Student: How does a binder grip a site that combines greasy helix side chains, a polar loop bearing an aspartate, and a strand edge offering backbone hydrogen bonds? The target is an ACT domain-containing protein from Methylococcales.

Its sequence: MRLPIIITASSNDHLLNNIMQFFLTQKVHISNVTLHTASDATATLLLSVHITDIQQLESLLEKALHLTGIINATRKK

The starting 75-residue minibinder: SEEEEFERDLARLNRVIRERGLTLTGNLTMEHFREAFRRIREEGKTPEDLSTEELQERLADVFGEDFELIPQEEQ

Here is the predicted structure of the unmutated complex.
Amino acid sequence: MRLPIIITASSNDHLLNNIMQFFLTQKVHISNVTLHTASDATATLLLSVHITDIQQLESLLEKALHLTGIINATRKK
Amino acid sequence: SEEEEFERDLARLNRVIRERGLTLTGNLTMEHFREAFRRIREEGKTPEDLSTEELQERLADVFGEDFELIPQEEQ
Repeated sequence: MRLPIIITASSNDHLLNNIMQFFLTQKVHISNVTLHTASDATATLLLSVHITDIQQLESLLEKALHLTGIINATRKK
Repeated sequence: SEEEEFERDLARLNRVIRERGLTLTGNLTMEHFREAFRRIREEGKTPEDLSTEELQERLADVFGEDFELIPQEEQ
């Protein structure tokens, strides 16, 4: 199933690499990625994750919060 | 090494996105980034050396028509 998520982070030079490496390490395919930054140096990523069940999503979001600079990682409504 | 150069080029792209206030959209893969950076390096340049329009053009050539790198729109 494909589920949209939103990740909010402190903007930094390694954000894109860290996010993409994270999903590769988790063996989760992502699509429809949008990355933008706000004037207050926060970054927002919108993306769809391709997962098999909801428990996978909850574990994935929890792990994402441990990445350097990540403020929040939630399912987008 | 090639891996170190790739990581530096990706960090440069992150910096460009942040400093120029850009939005990046697409079906992103590491392999496509590696190829795009390889082509830019063959020109003797880095992502920071290119204008936003030039960078968008180079990345879209590899990623396809769904890739966008454009100034942010704020309402």

Tutor: The structures, and every verdict on whether a swap strengthens, weakens or maintains binding, are computed rather than measured. Each trial alters the best design so far, and only improvements carry forward.

Student: What does F33I do in the binder's second helix?

Tutor: Computed binding goes down sharply. F33 rests against target L16 and M20, whereas isoleucine makes no lasting contact. The shorter, branched side chain probably cannot reach that hydrophobic patch.

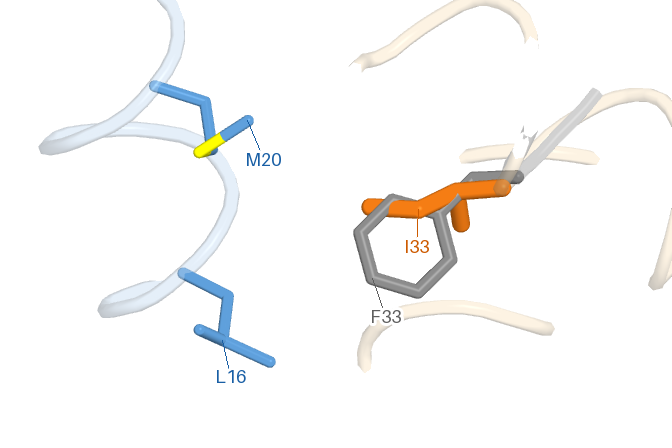
F33I near target L16 and M20, with the old side chain gray, the new one orange and target residues blue. Throughout, dashed lines are the polar contacts of just the one model drawn; a bond that most other predictions lack is treated as absent in the text.

Student: And R18V+L24T, in the first helix and the strand?

Tutor: That design is expected to be a much weaker binder. R18 ordinarily touches target S11 and forms a salt bridge with D13, while binder L24 pairs backbones with target L35. The variant cannot be placed reliably, and neither swap can be blamed alone.

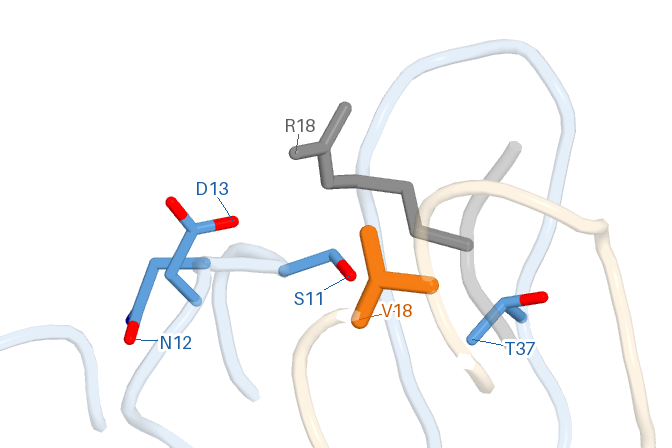
R18V beside target S11, N12, D13 and T37.

Student: What about R15K in the first helix?

Tutor: Computed binding holds about level, so R15 stays. Lysine still touches target D13 but loses the salt bridge, while binder T23 gains a hydrogen bond to target H36. That particular bridge seems dispensable.

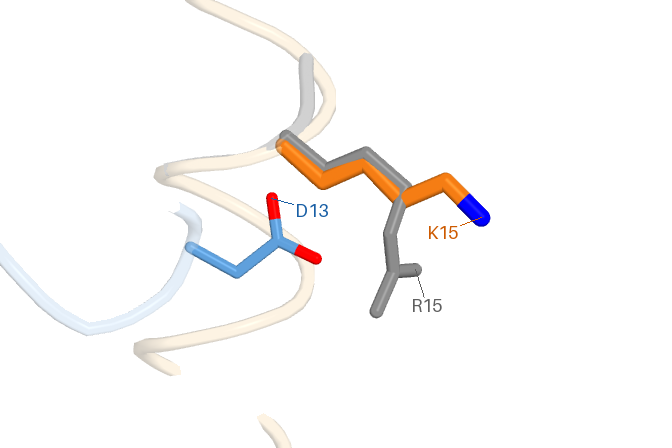
R15K beside target D13.

Student: How does M30L fare in the second helix?

Tutor: It is expected to bind about as well. Both side chains lie against target M20 and Q21, suggesting that leucine supplies comparable nonpolar bulk.

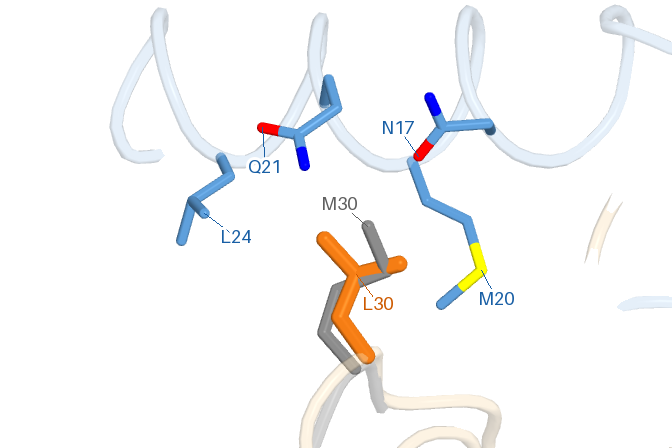
M30L facing target N17, M20, Q21 and L24.

Student: And Q72R, in the binder's tail?

Tutor: Computed binding is essentially unchanged. Arginine keeps the hydrogen bond to target T37's backbone, loses the one to its side chain, and touches A38 instead of H36. Bonds also come and go along the binder's strand, perhaps balancing out.

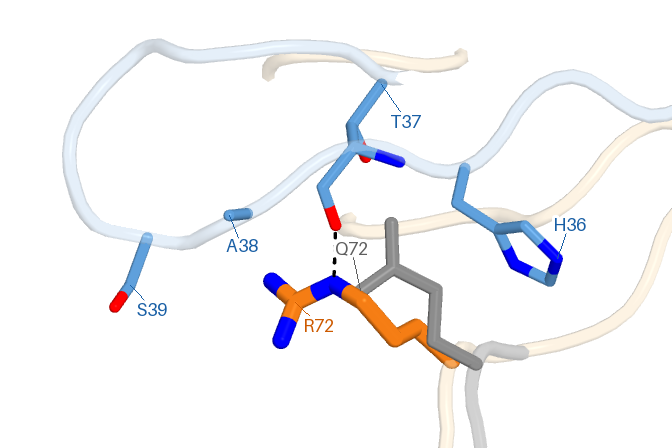
Q72R near target H36, T37, A38 and S39.

Student: What happens with L10F+L28R?

Tutor: Computed binding goes far down. Binder L10, in the first helix, normally meets target L16 and N17, and binder L28, in a loop, meets target M20 and V33. No dependable arrangement emerges afterward. Crowding by the ring or a charge against nonpolar surface could be responsible.

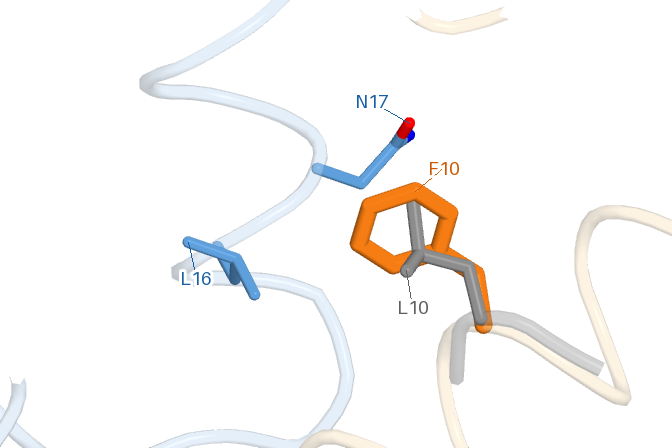
L10F beside target L16 and N17.

Student: Does L24I change anything on the strand?

Tutor: Predicted binding stays much the same. Isoleucine preserves the backbone pairing with target L35 and adds packing against it, without evident benefit.

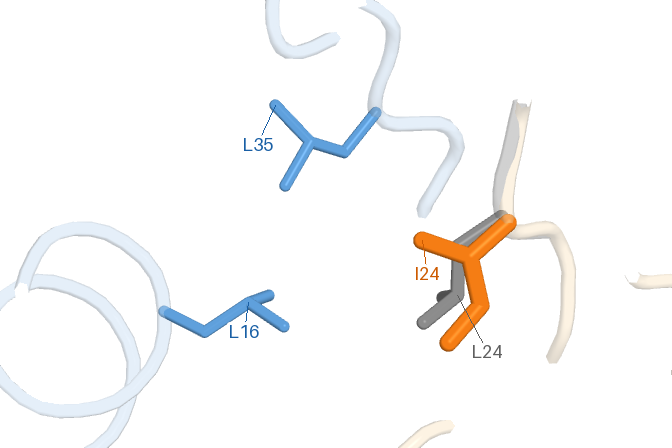
L24I near target L16 and L35.

Student: Back in the tail, what about Q72N?

Tutor: Computed binding goes up, making this the best design so far. Asparagine keeps the bond to target T37's backbone and trades the one to its side chain for one to H36. Binder I17 and T23 also gain hydrogen bonds, to target T37 and H36 respectively. The shorter amide may fit this strand more neatly.

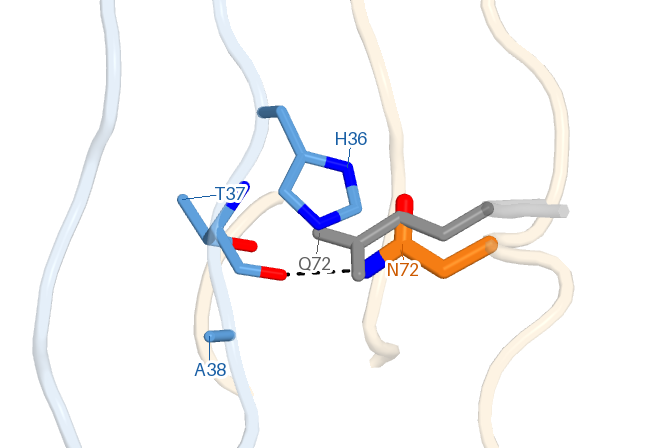
Q72N beside target H36, T37 and A38.

Student: How does R15K behave with N72 in place?

Tutor: Again, computed binding hardly moves. Contact with target D13 survives without the salt bridge, and the swap is not kept.

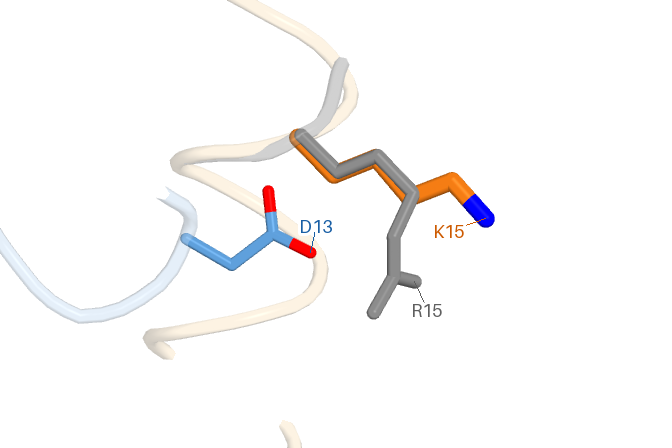
R15K next to target D13.

Student: And G26V, on the strand?

Tutor: It is expected to give a far weaker binder. Glycine pairs backbones with target V33, and the valine design has no trustworthy placement. There may be no room for a branched side chain.

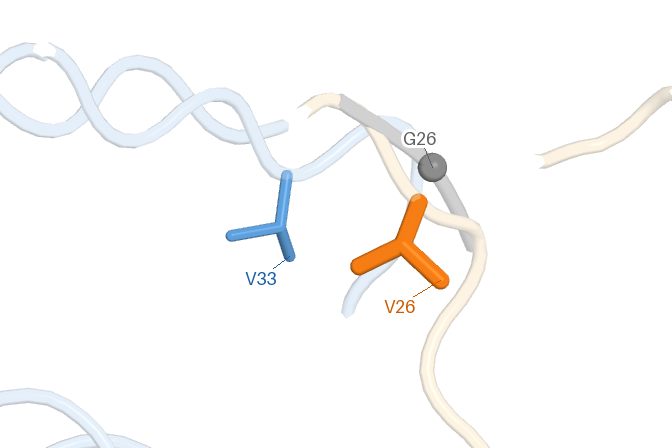
G26V beside target V33.

Student: What of L10W+I17L, both in the first helix?

Tutor: Computed binding goes down steeply. Tryptophan still meets target L16 and N17, but binder L17 only grazes target L35 and T37, where isoleucine has packing and a hydrogen bond. Binder R15, T23 and M30 also lose contacts. The bulky ring may displace the helix, though this trial cannot separate the swaps.

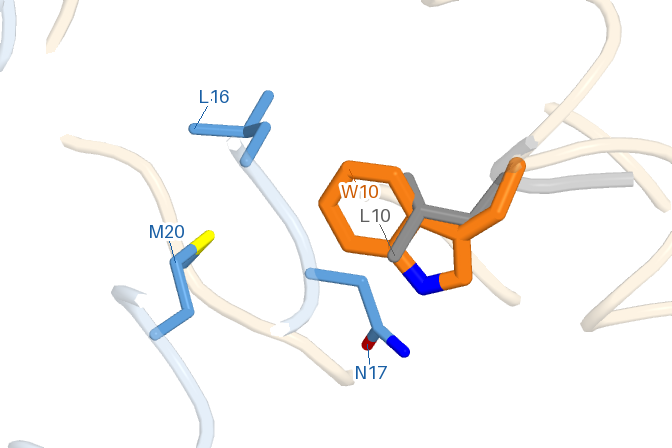
L10W against target L16, N17 and M20.

Student: And N14E+I17L, in the same helix?

Tutor: This is expected to be a stronger binder, and both swaps carry forward. N14 bonds to the backbone of target N12 and L16; glutamate adds the backbone of D13 and L15, plus a bond to S11. Backbone NH groups at the start of the target helix probably cradle the carboxylate, offsetting D13's nearby negative charge. Binder R18 gains hydrogen bonds too, although position 17 stops packing against target L35 and some bonds to that strand disappear.

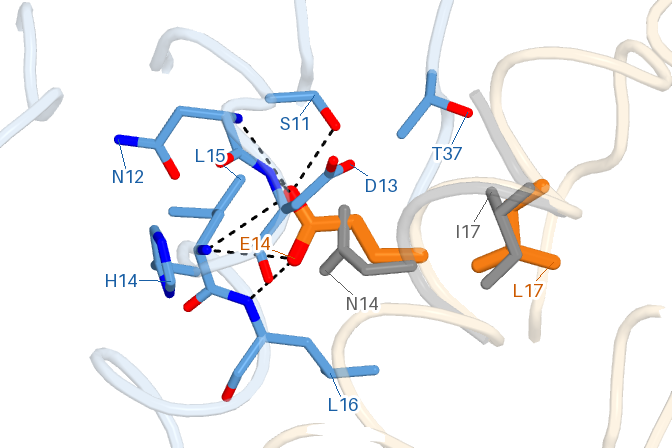
N14E+I17L with target S11 through L16 and T37.

Student: What does N27H do in the loop after the strand?

Tutor: Computed binding goes down a long way. Histidine still contacts target N32 but loses asparagine's bond to its backbone. Binder E14 also loses bonds to target S11, N12 and D13, suggesting a shift across the interface.

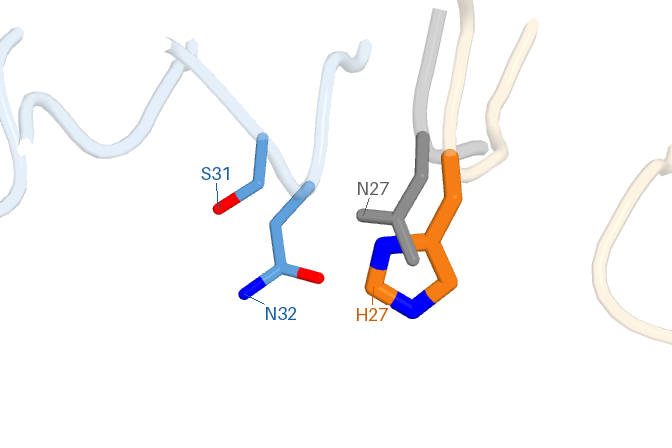
N27H near target S31 and N32.

Student: How about R15F?

Tutor: A much weaker binder is expected. Phenylalanine scarcely reaches target D13, the salt bridge goes, and binder E14 loses those same bonds. Since lysine is tolerated earlier, a flexible, positive side chain may matter more than the bridge itself.

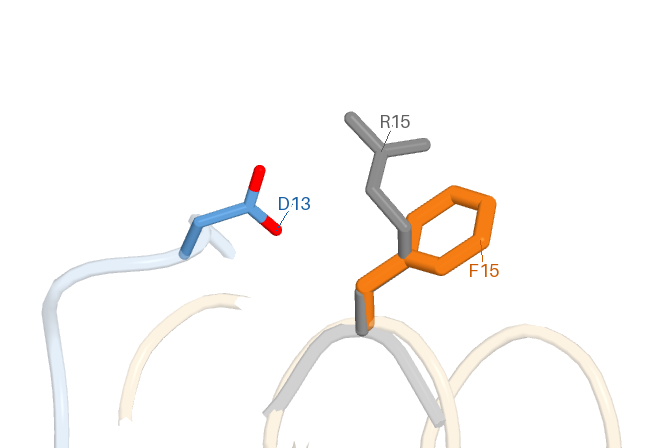
R15F beside target D13.

Student: What if E14N restores the asparagine while binder L17 stays?

Tutor: Computed binding goes down. Of glutamate's network, only a bond to target N12's backbone and contact with D13 remain, and binder R18 loses bonds to target S11 and T37. This isolates glutamate's contribution, and E14 stays.

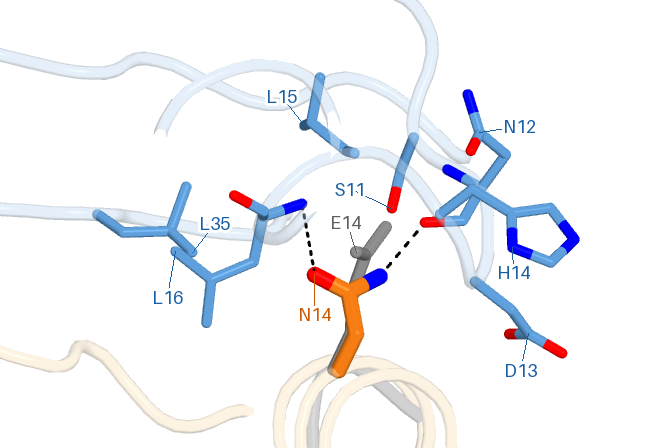
E14N with target S11 through L16 and L35.

Student: And L24M on the strand?

Tutor: Computed binding goes up, so methionine joins the best design so far. It preserves the backbone pairing with target L35 and also reaches L16, probably because its unbranched chain extends farther than leucine or isoleucine.

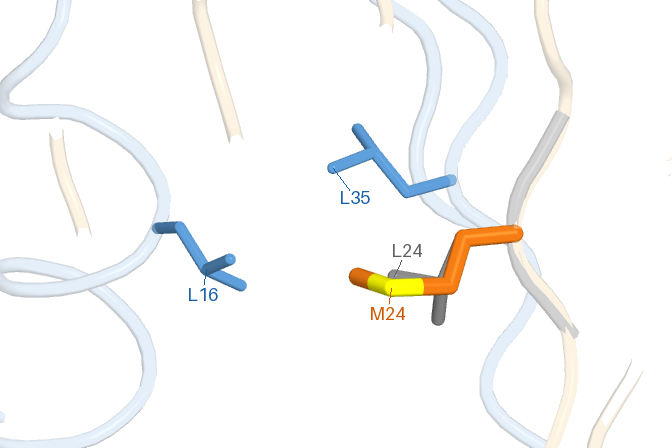
L24M near target L16 and L35.

Student: What about F6V+H32G, in the first and second helices?

Tutor: The result is expected to be a stronger binder, and both are kept. Neither position steadily touches the target before or after, so their own contacts don't explain it. Elsewhere, binder E7, L13 and T25 gain contacts with target N17, L16 and V33 respectively, but neither swap can be credited alone.

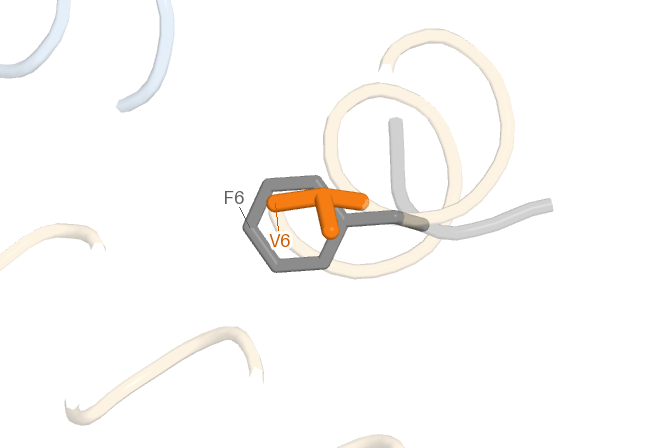
F6V, with no target residue close enough to draw.

Student: And L22G+M30V, in the strand and second helix?

Tutor: Computed binding goes down heavily. Glycine pairs backbones with target T37, which leucine only brushes, but valine loses methionine's contact with target Q21. Binder L10 and L13 come off target L16, and binder E7 off target N17. The lost packing may outweigh the new bonds, whichever swap causes it.

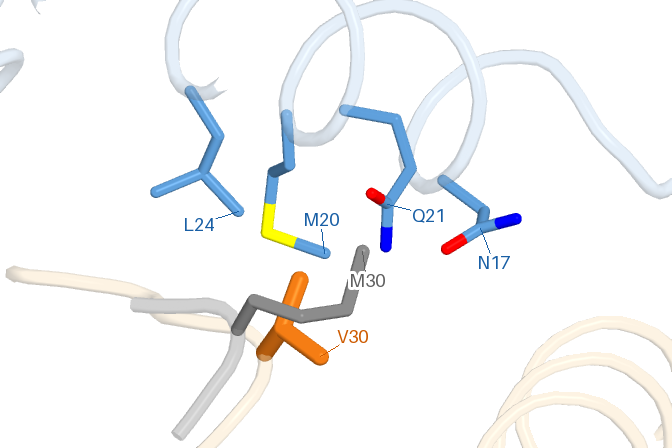
M30V facing target N17, M20, Q21 and L24.

Student: Which design comes out best overall?

Tutor: The one carrying F6V+N14E+I17L+L24M+H32G+Q72N, which is expected to be a much stronger binder than the start.

Its sequence: SEEEEVERDLARLERVLRERGLTMTGNLTMEGFREAFRRIREEGKTPEDLSTEELQERLADVFGEDFELIPNEEQ

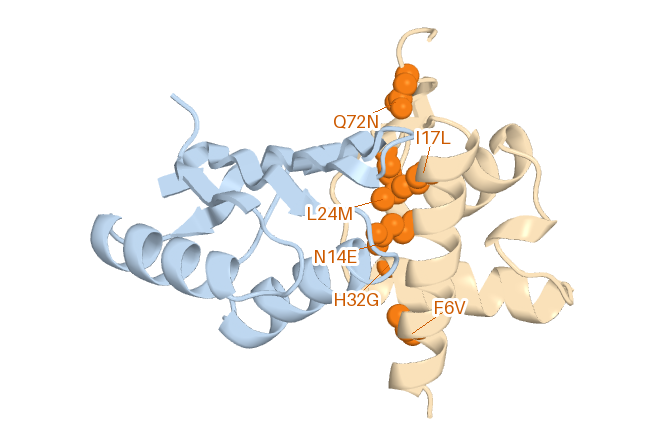
The final complex, with the target pale blue, the binder pale orange and side chains that differ from the start as orange spheres.

Student: So what does this target want from a binder?

Tutor: At the target's polar loop, the predictions favor glutamate at binder position 14 to accept backbone hydrogen bonds, with R18 and an arginine or lysine at 15 beside target D13.

Along the target's strand, they favor backbone pairing from binder M24 and G26, flanked by asparagines at 27 and 72. Over target L16 and M20, they favor nonpolar side chains with enough reach: binder L10, M24, L28, F33, and methionine or leucine at 30.

They argue against isoleucine at 33, valine at 26, histidine at 27 and phenylalanine at 15. Aromatics at 10, valine at 18 or 30, glycine at 22, threonine at 24 and arginine at 28 also look risky, though that evidence comes only from paired swaps.